# Fitting a nanobody to a Bacillota peptidase

This site on a peptidase from Bacillota mixes aromatic and aliphatic side chains with charged ones, many of them acidic, across helices and loops. A binder has to cover the greasy parts without stranding polar groups away from water.

Target sequence: MKPLSSWIRVAEKKRRFSDKFGYNPTAPREIIFGPQEQSDYYENLLDKSLSENFDYLEIEYGWNADQIRERIEKEKYIFYDC

Starting nanobody: QVQLQESGGGLVQAGDSLRLSCAASGRTDSIKLMGWFRQAPGKEREFVAASSRRSRYADSVKGRFTISRNNAKNTVYLQMNSLKPEDTAVYYCVAISRLNVPSLLSPDAYDYWGQGTQVTVSS

All structures and binding outcomes here come from computation, not measurement. Residues are numbered sequentially along each chain, without an antibody numbering scheme. Every edit is to the nanobody, and each mutant is compared with the current lead, initially the starting sequence.

## V101G

V101 sits in CDR3 and has no contacts to assign, since the starting nanobody cannot be placed reliably. Glycine brings a large predicted gain, and this mutant becomes the current lead. The G101 backbone hydrogen-bonds to target K48. Losing the branched side chain may let the loop bend or approach more closely.

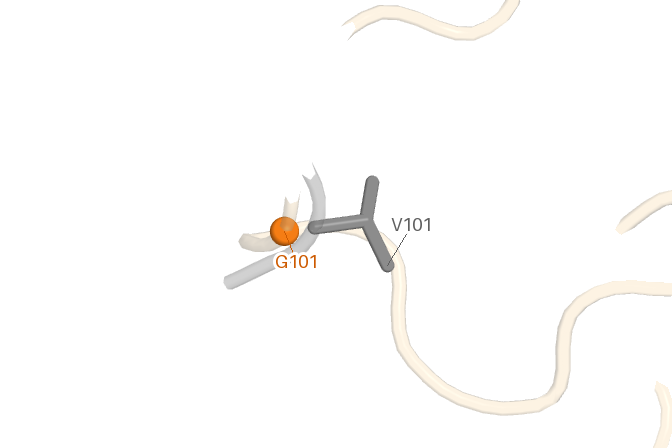
V101G, with the old binder overlaid on the new pose (old side chain gray, new orange; target residues are blue in close-ups, but none is near enough here). Each close-up shows one of several predicted models, with close polar atoms joined by dashes; some don't hold up in repeat predictions, and the text doesn't count them.

## K32T+S52A

K32 in CDR1 forms a salt bridge with target E60, while S52 in CDR2 rests against target F54 and I59. The mutant ranks lower. T32 only grazes the target, A52 keeps just I59, and nanobody R53 loses its salt bridge to target E58. Either edit could be responsible.

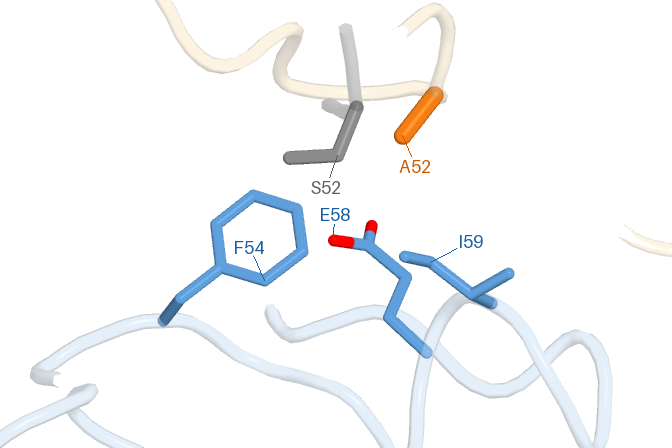
S52A beside target F54, E58 and I59.

## L99H

L99 in CDR3 packs against target Y56, I59 and E60. With histidine, the modelled interaction gets much weaker. No dependable pose remains, suggesting that a polar ring suits this largely greasy patch poorly.

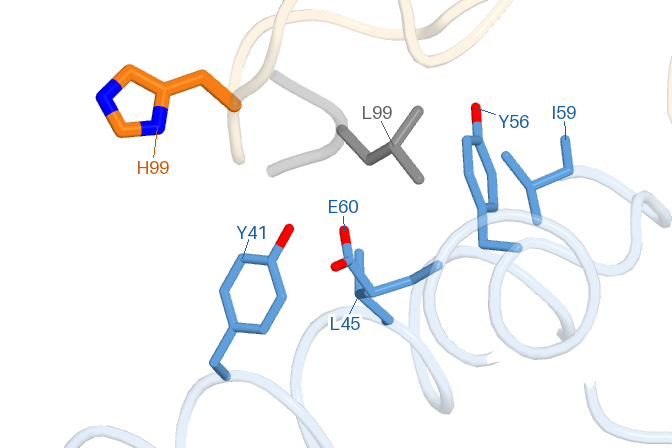
L99H overlaid on the earlier pose, with target L45, Y56, I59 and E60.

## N100S

N100 in CDR3 lies against target Y41. The serine mutant ranks about level, so the current lead stays. S100 makes the same contact, which apparently needs no amide.

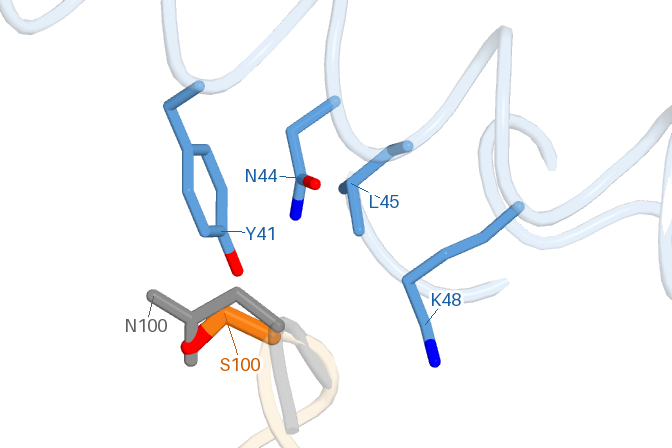
N100S near target Y41, N44, L45 and K48.

## L99M

Methionine replaces the leucine that touches target Y56, I59 and E60. The result is a predicted loss. M99 keeps those partners and adds target L45, so the contacts do not explain the drop; a more flexible chain may cost more to hold still.

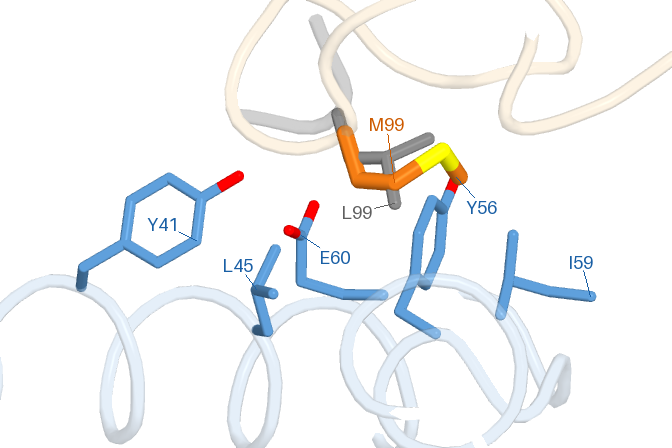
L99M among target L45, Y56, I59 and E60.

## L104Y

L104 in CDR3 packs on target F54 and Y56, and its backbone hydrogen-bonds to target E52 and Y56. The tyrosine mutant is predicted to bind better and becomes the current lead. Y104 keeps these contacts except the E52 bond, while nanobody S103 gains a hydrogen bond to that glutamate and L99 reaches target L45. A broad ring plausibly fits the two target aromatics better.

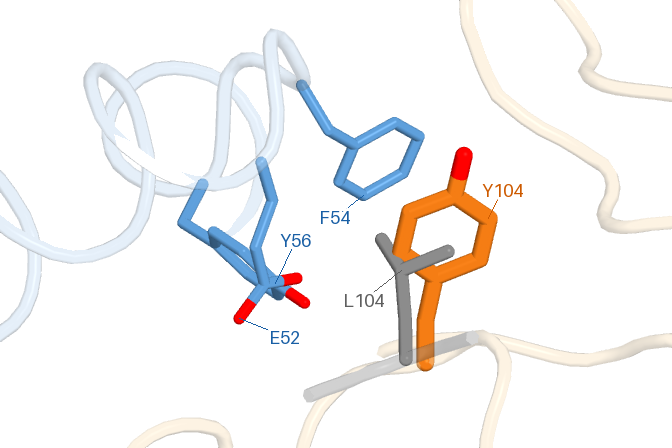
L104Y with target E52, F54 and Y56.

## S55T

S55 in CDR2 has no lasting contact with the target. Threonine ranks lower. It makes no steady contact either, but nearby contacts rearrange, with nanobody S52 leaving target F54. The effect is probably indirect, through loop shape.

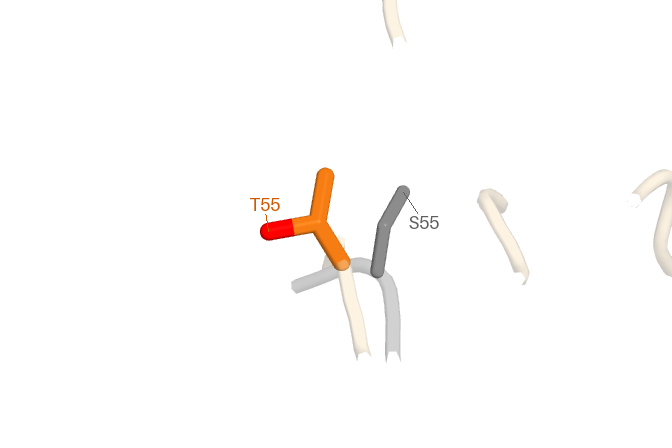
S55T, with no target residue close enough to draw.

## L33F+L99I

L33 in CDR1 touches target F54, and L99 now meets target L45, Y56, I59 and E60. This pair is predicted to bind worse. F33 adds target I59, and I99 keeps its partners while gaining a backbone hydrogen bond to target K48. The contacts leave the loss unexplained, and neither edit can be singled out.

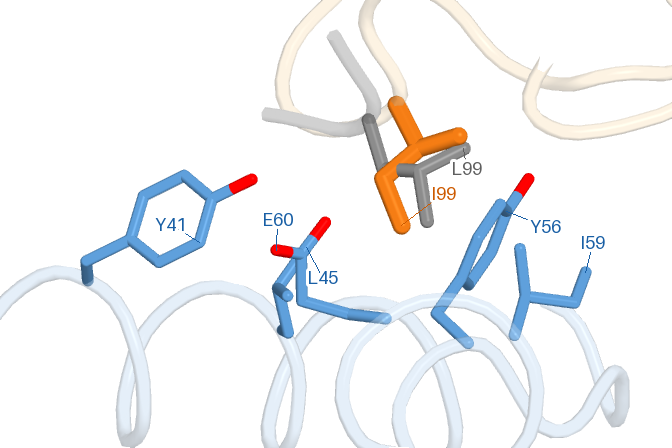
L99I among target L45, Y56, I59 and E60.

## K32S+N100A

These edits replace the lysine paired with target E60 and the asparagine beside target Y41. A large predicted loss follows. A100 still touches Y41, but S32 merely brushes target I59, and L99 slips off target L45. The missing salt bridge is a plausible cause, though the edits are not tested separately.

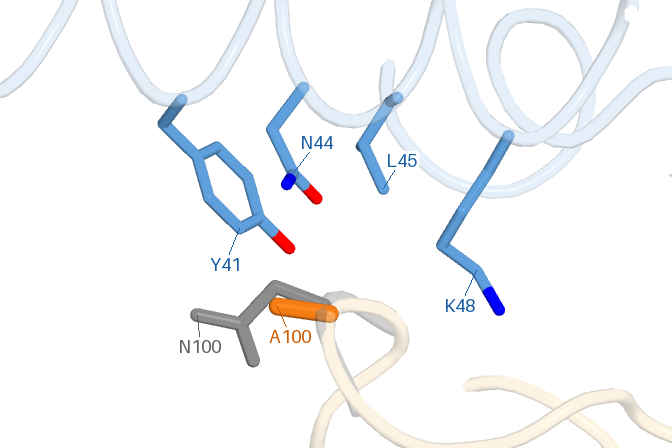
N100A near target Y41, N44, L45 and K48.

## N100D

Aspartate puts a negative charge in place of the asparagine against target Y41. The ranking hardly moves, and the edit is not kept. D100 retains the contact, suggesting tolerance for small polar side chains here.

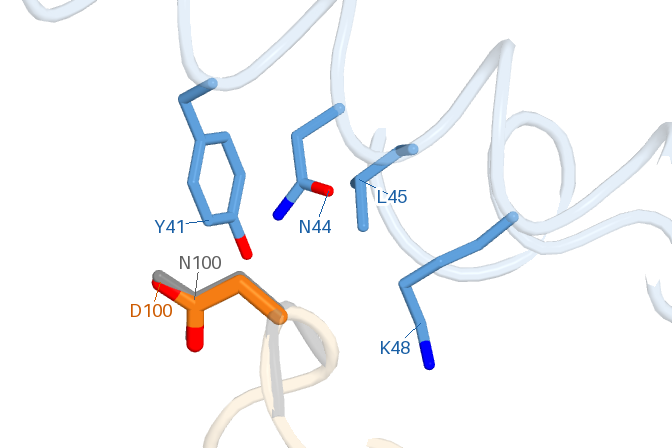
N100D near target Y41, N44, L45 and K48.

## S52F

In the current lead, S52 packs against target F54. Phenylalanine makes the modelled interaction weaker. F52 lies against target E58 and I59 instead, perhaps because the ring is too bulky for serine's place.

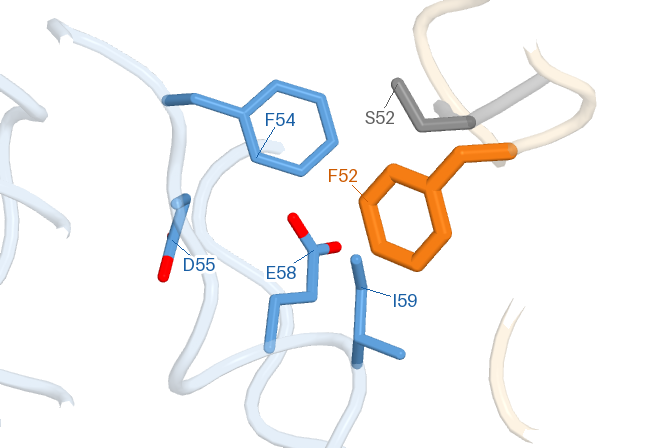
S52F beside target F54, D55, E58 and I59.

## L99S

Serine replaces the leucine spanning target L45, Y56, I59 and E60. The mutant ranks far lower. The nanobody adopts a different pose, with S99 touching target N53 and hydrogen-bonding to the backbone of target E52. Leucine's nonpolar bulk probably helps anchor the earlier arrangement.

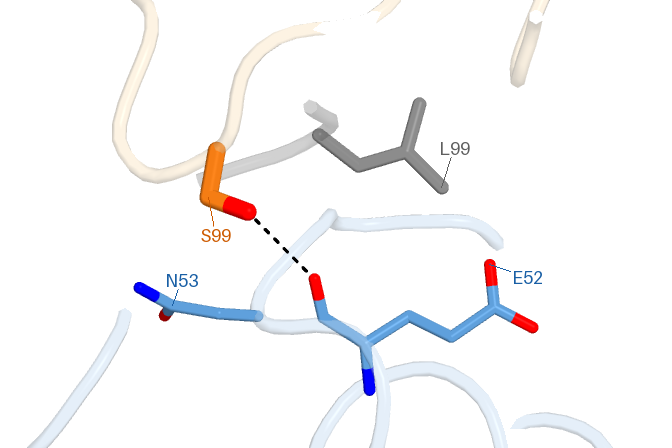
L99S near target E52 and N53, with the old binder overlaid on the new pose.

## R56T+S103I

R56 in CDR2 packs on target F54 and hydrogen-bonds to the backbone of target N53; S103 in CDR3 hydrogen-bonds to target E52. The mutant is predicted to bind much worse. It has no reliable pose, so the damage cannot be traced to either edit.

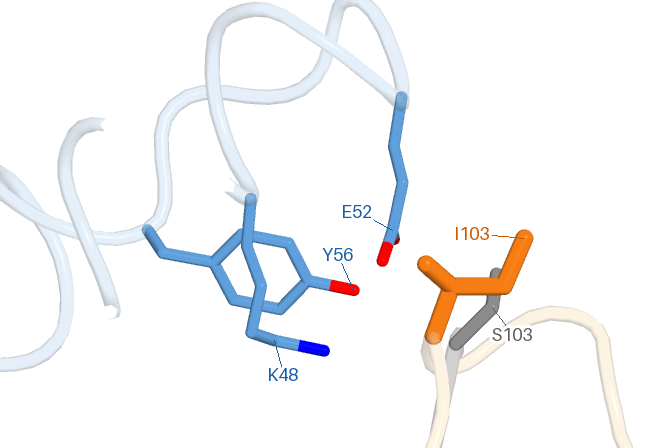
S103I overlaid on the earlier pose, with target K48, E52 and Y56.

## R56L

Here R56, with its contacts to target F54 and the N53 backbone, changes alone. Leucine causes a large predicted loss. L56 still touches F54 but cannot make the hydrogen bond, while nanobody L33 and S52 leave F54 and R53 loses its salt bridge to target E58. Greasy contact alone seems insufficient here.

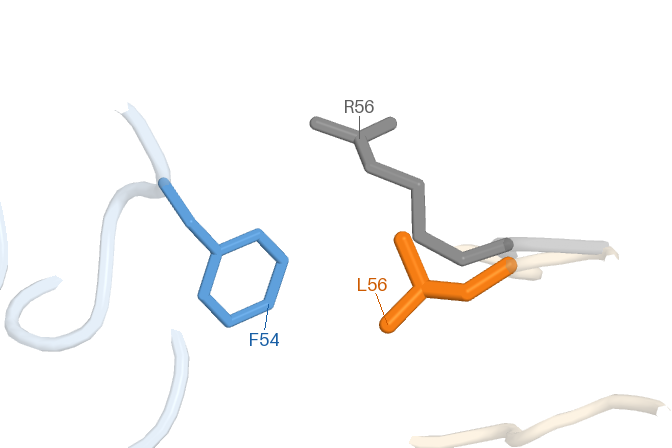
L56 of the R56L mutant beside target F54, with the old binder overlaid on the new pose.

## R56Y+P102T

The same arginine, bridging target N53 and F54, changes alongside P102 in CDR3, whose backbone hydrogen-bonds to target K48. The modelled interaction gets stronger, making this the current lead. Nanobody Y56 packs on F54 and hydrogen-bonds to the backbone of target D55, while T102 makes only glancing contact. Nanobody S52 gains a hydrogen bond to target E58, and K32 trades its salt bridge for packing on target I59. Tyrosine may succeed by combining packing with a polar tip, but the credit cannot be divided between the edits.

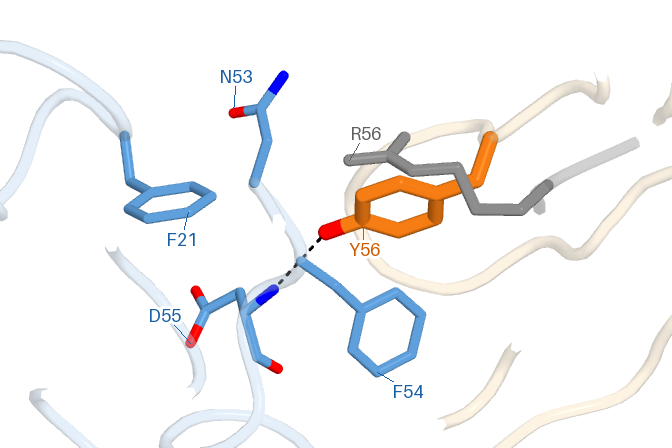
R56Y with target F21, N53, F54 and D55.

## Y104V

Y104 packs against target F54 and Y56, with a backbone hydrogen bond to the latter. Valine ranks lower. It keeps all these contacts, so the likely difference is how much surface the smaller side chain covers.

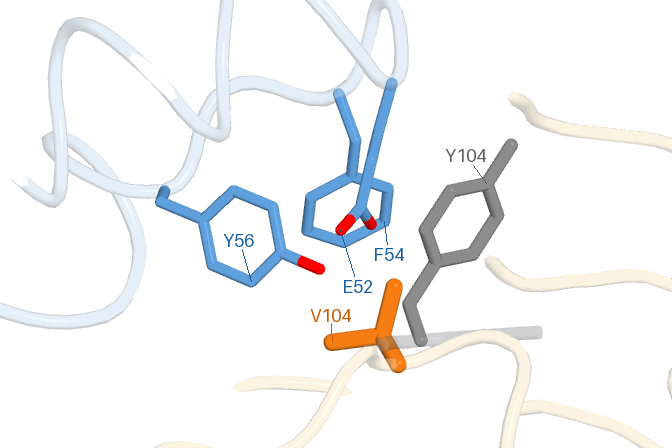
Y104V with target E52, F54 and Y56.

## R54M

R54 in CDR2 leans on target F21. Methionine leaves predicted binding essentially unchanged and is not adopted. M54 touches the same ring, suggesting that the long chain serves here without a charge.

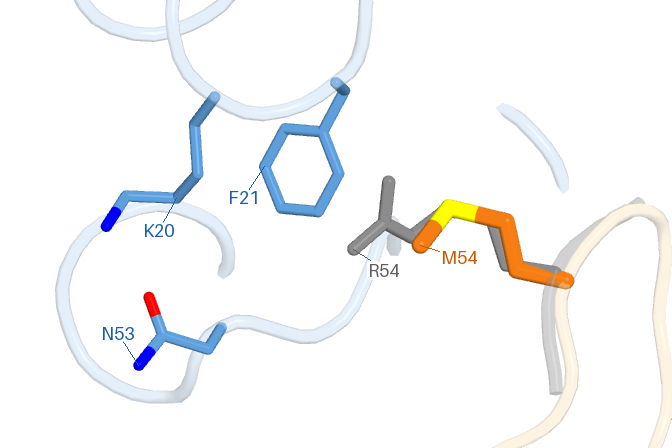
R54M near target K20, F21 and N53.

## S103N

S103 hydrogen-bonds to target E52. The asparagine mutant ranks about the same, and the current lead stands. N103 packs against E52 without that bond, which therefore seems dispensable.

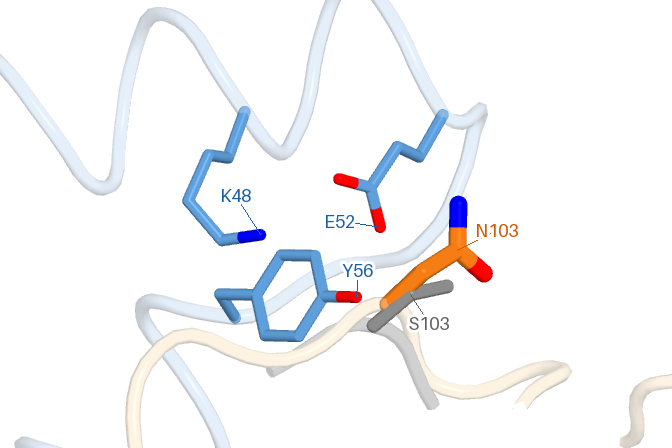
S103N with target K48, E52 and Y56.

## The resulting design

The best design carries V101G+L104Y+R56Y+P102T. It ranks far higher than the start, with moderate confidence in its predicted interface.

Final nanobody: QVQLQESGGGLVQAGDSLRLSCAASGRTDSIKLMGWFRQAPGKEREFVAASSRRSYYADSVKGRFTISRNNAKNTVYLQMNSLKPEDTAVYYCVAISRLNGTSYLSPDAYDYWGQGTQVTVSS

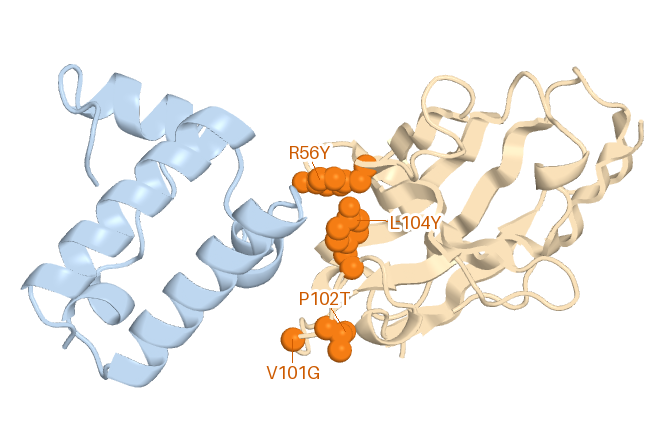
The final complex, target pale blue and binder pale orange, with side chains that differ from the start as orange spheres.

## What this target wants

The predictions favor covering target F54, Y56 and I59. In CDR3, that means leucine at nanobody position 99, tyrosine rather than leucine or valine at 104, and glycine rather than valine at 101. In CDR2, they favor a residue at 56 that both packs on target F54 and hydrogen-bonds to nearby backbone, as arginine and tyrosine do; tyrosine's advantage is seen only alongside T102.

Around this core, nanobody K32 and L33 pack on target I59, while S52 and the R53 backbone hydrogen-bond to target E58. There is some latitude elsewhere: position 54 accepts methionine, 100 serine or aspartate, and 103 asparagine.

The models argue against polar residues or methionine at 99, leucine at 56, a bulky ring at 52 and threonine at 55. Both mutants that shorten K32 also rank lower, though each carries a second edit. Added contacts alone do not guarantee a predicted gain.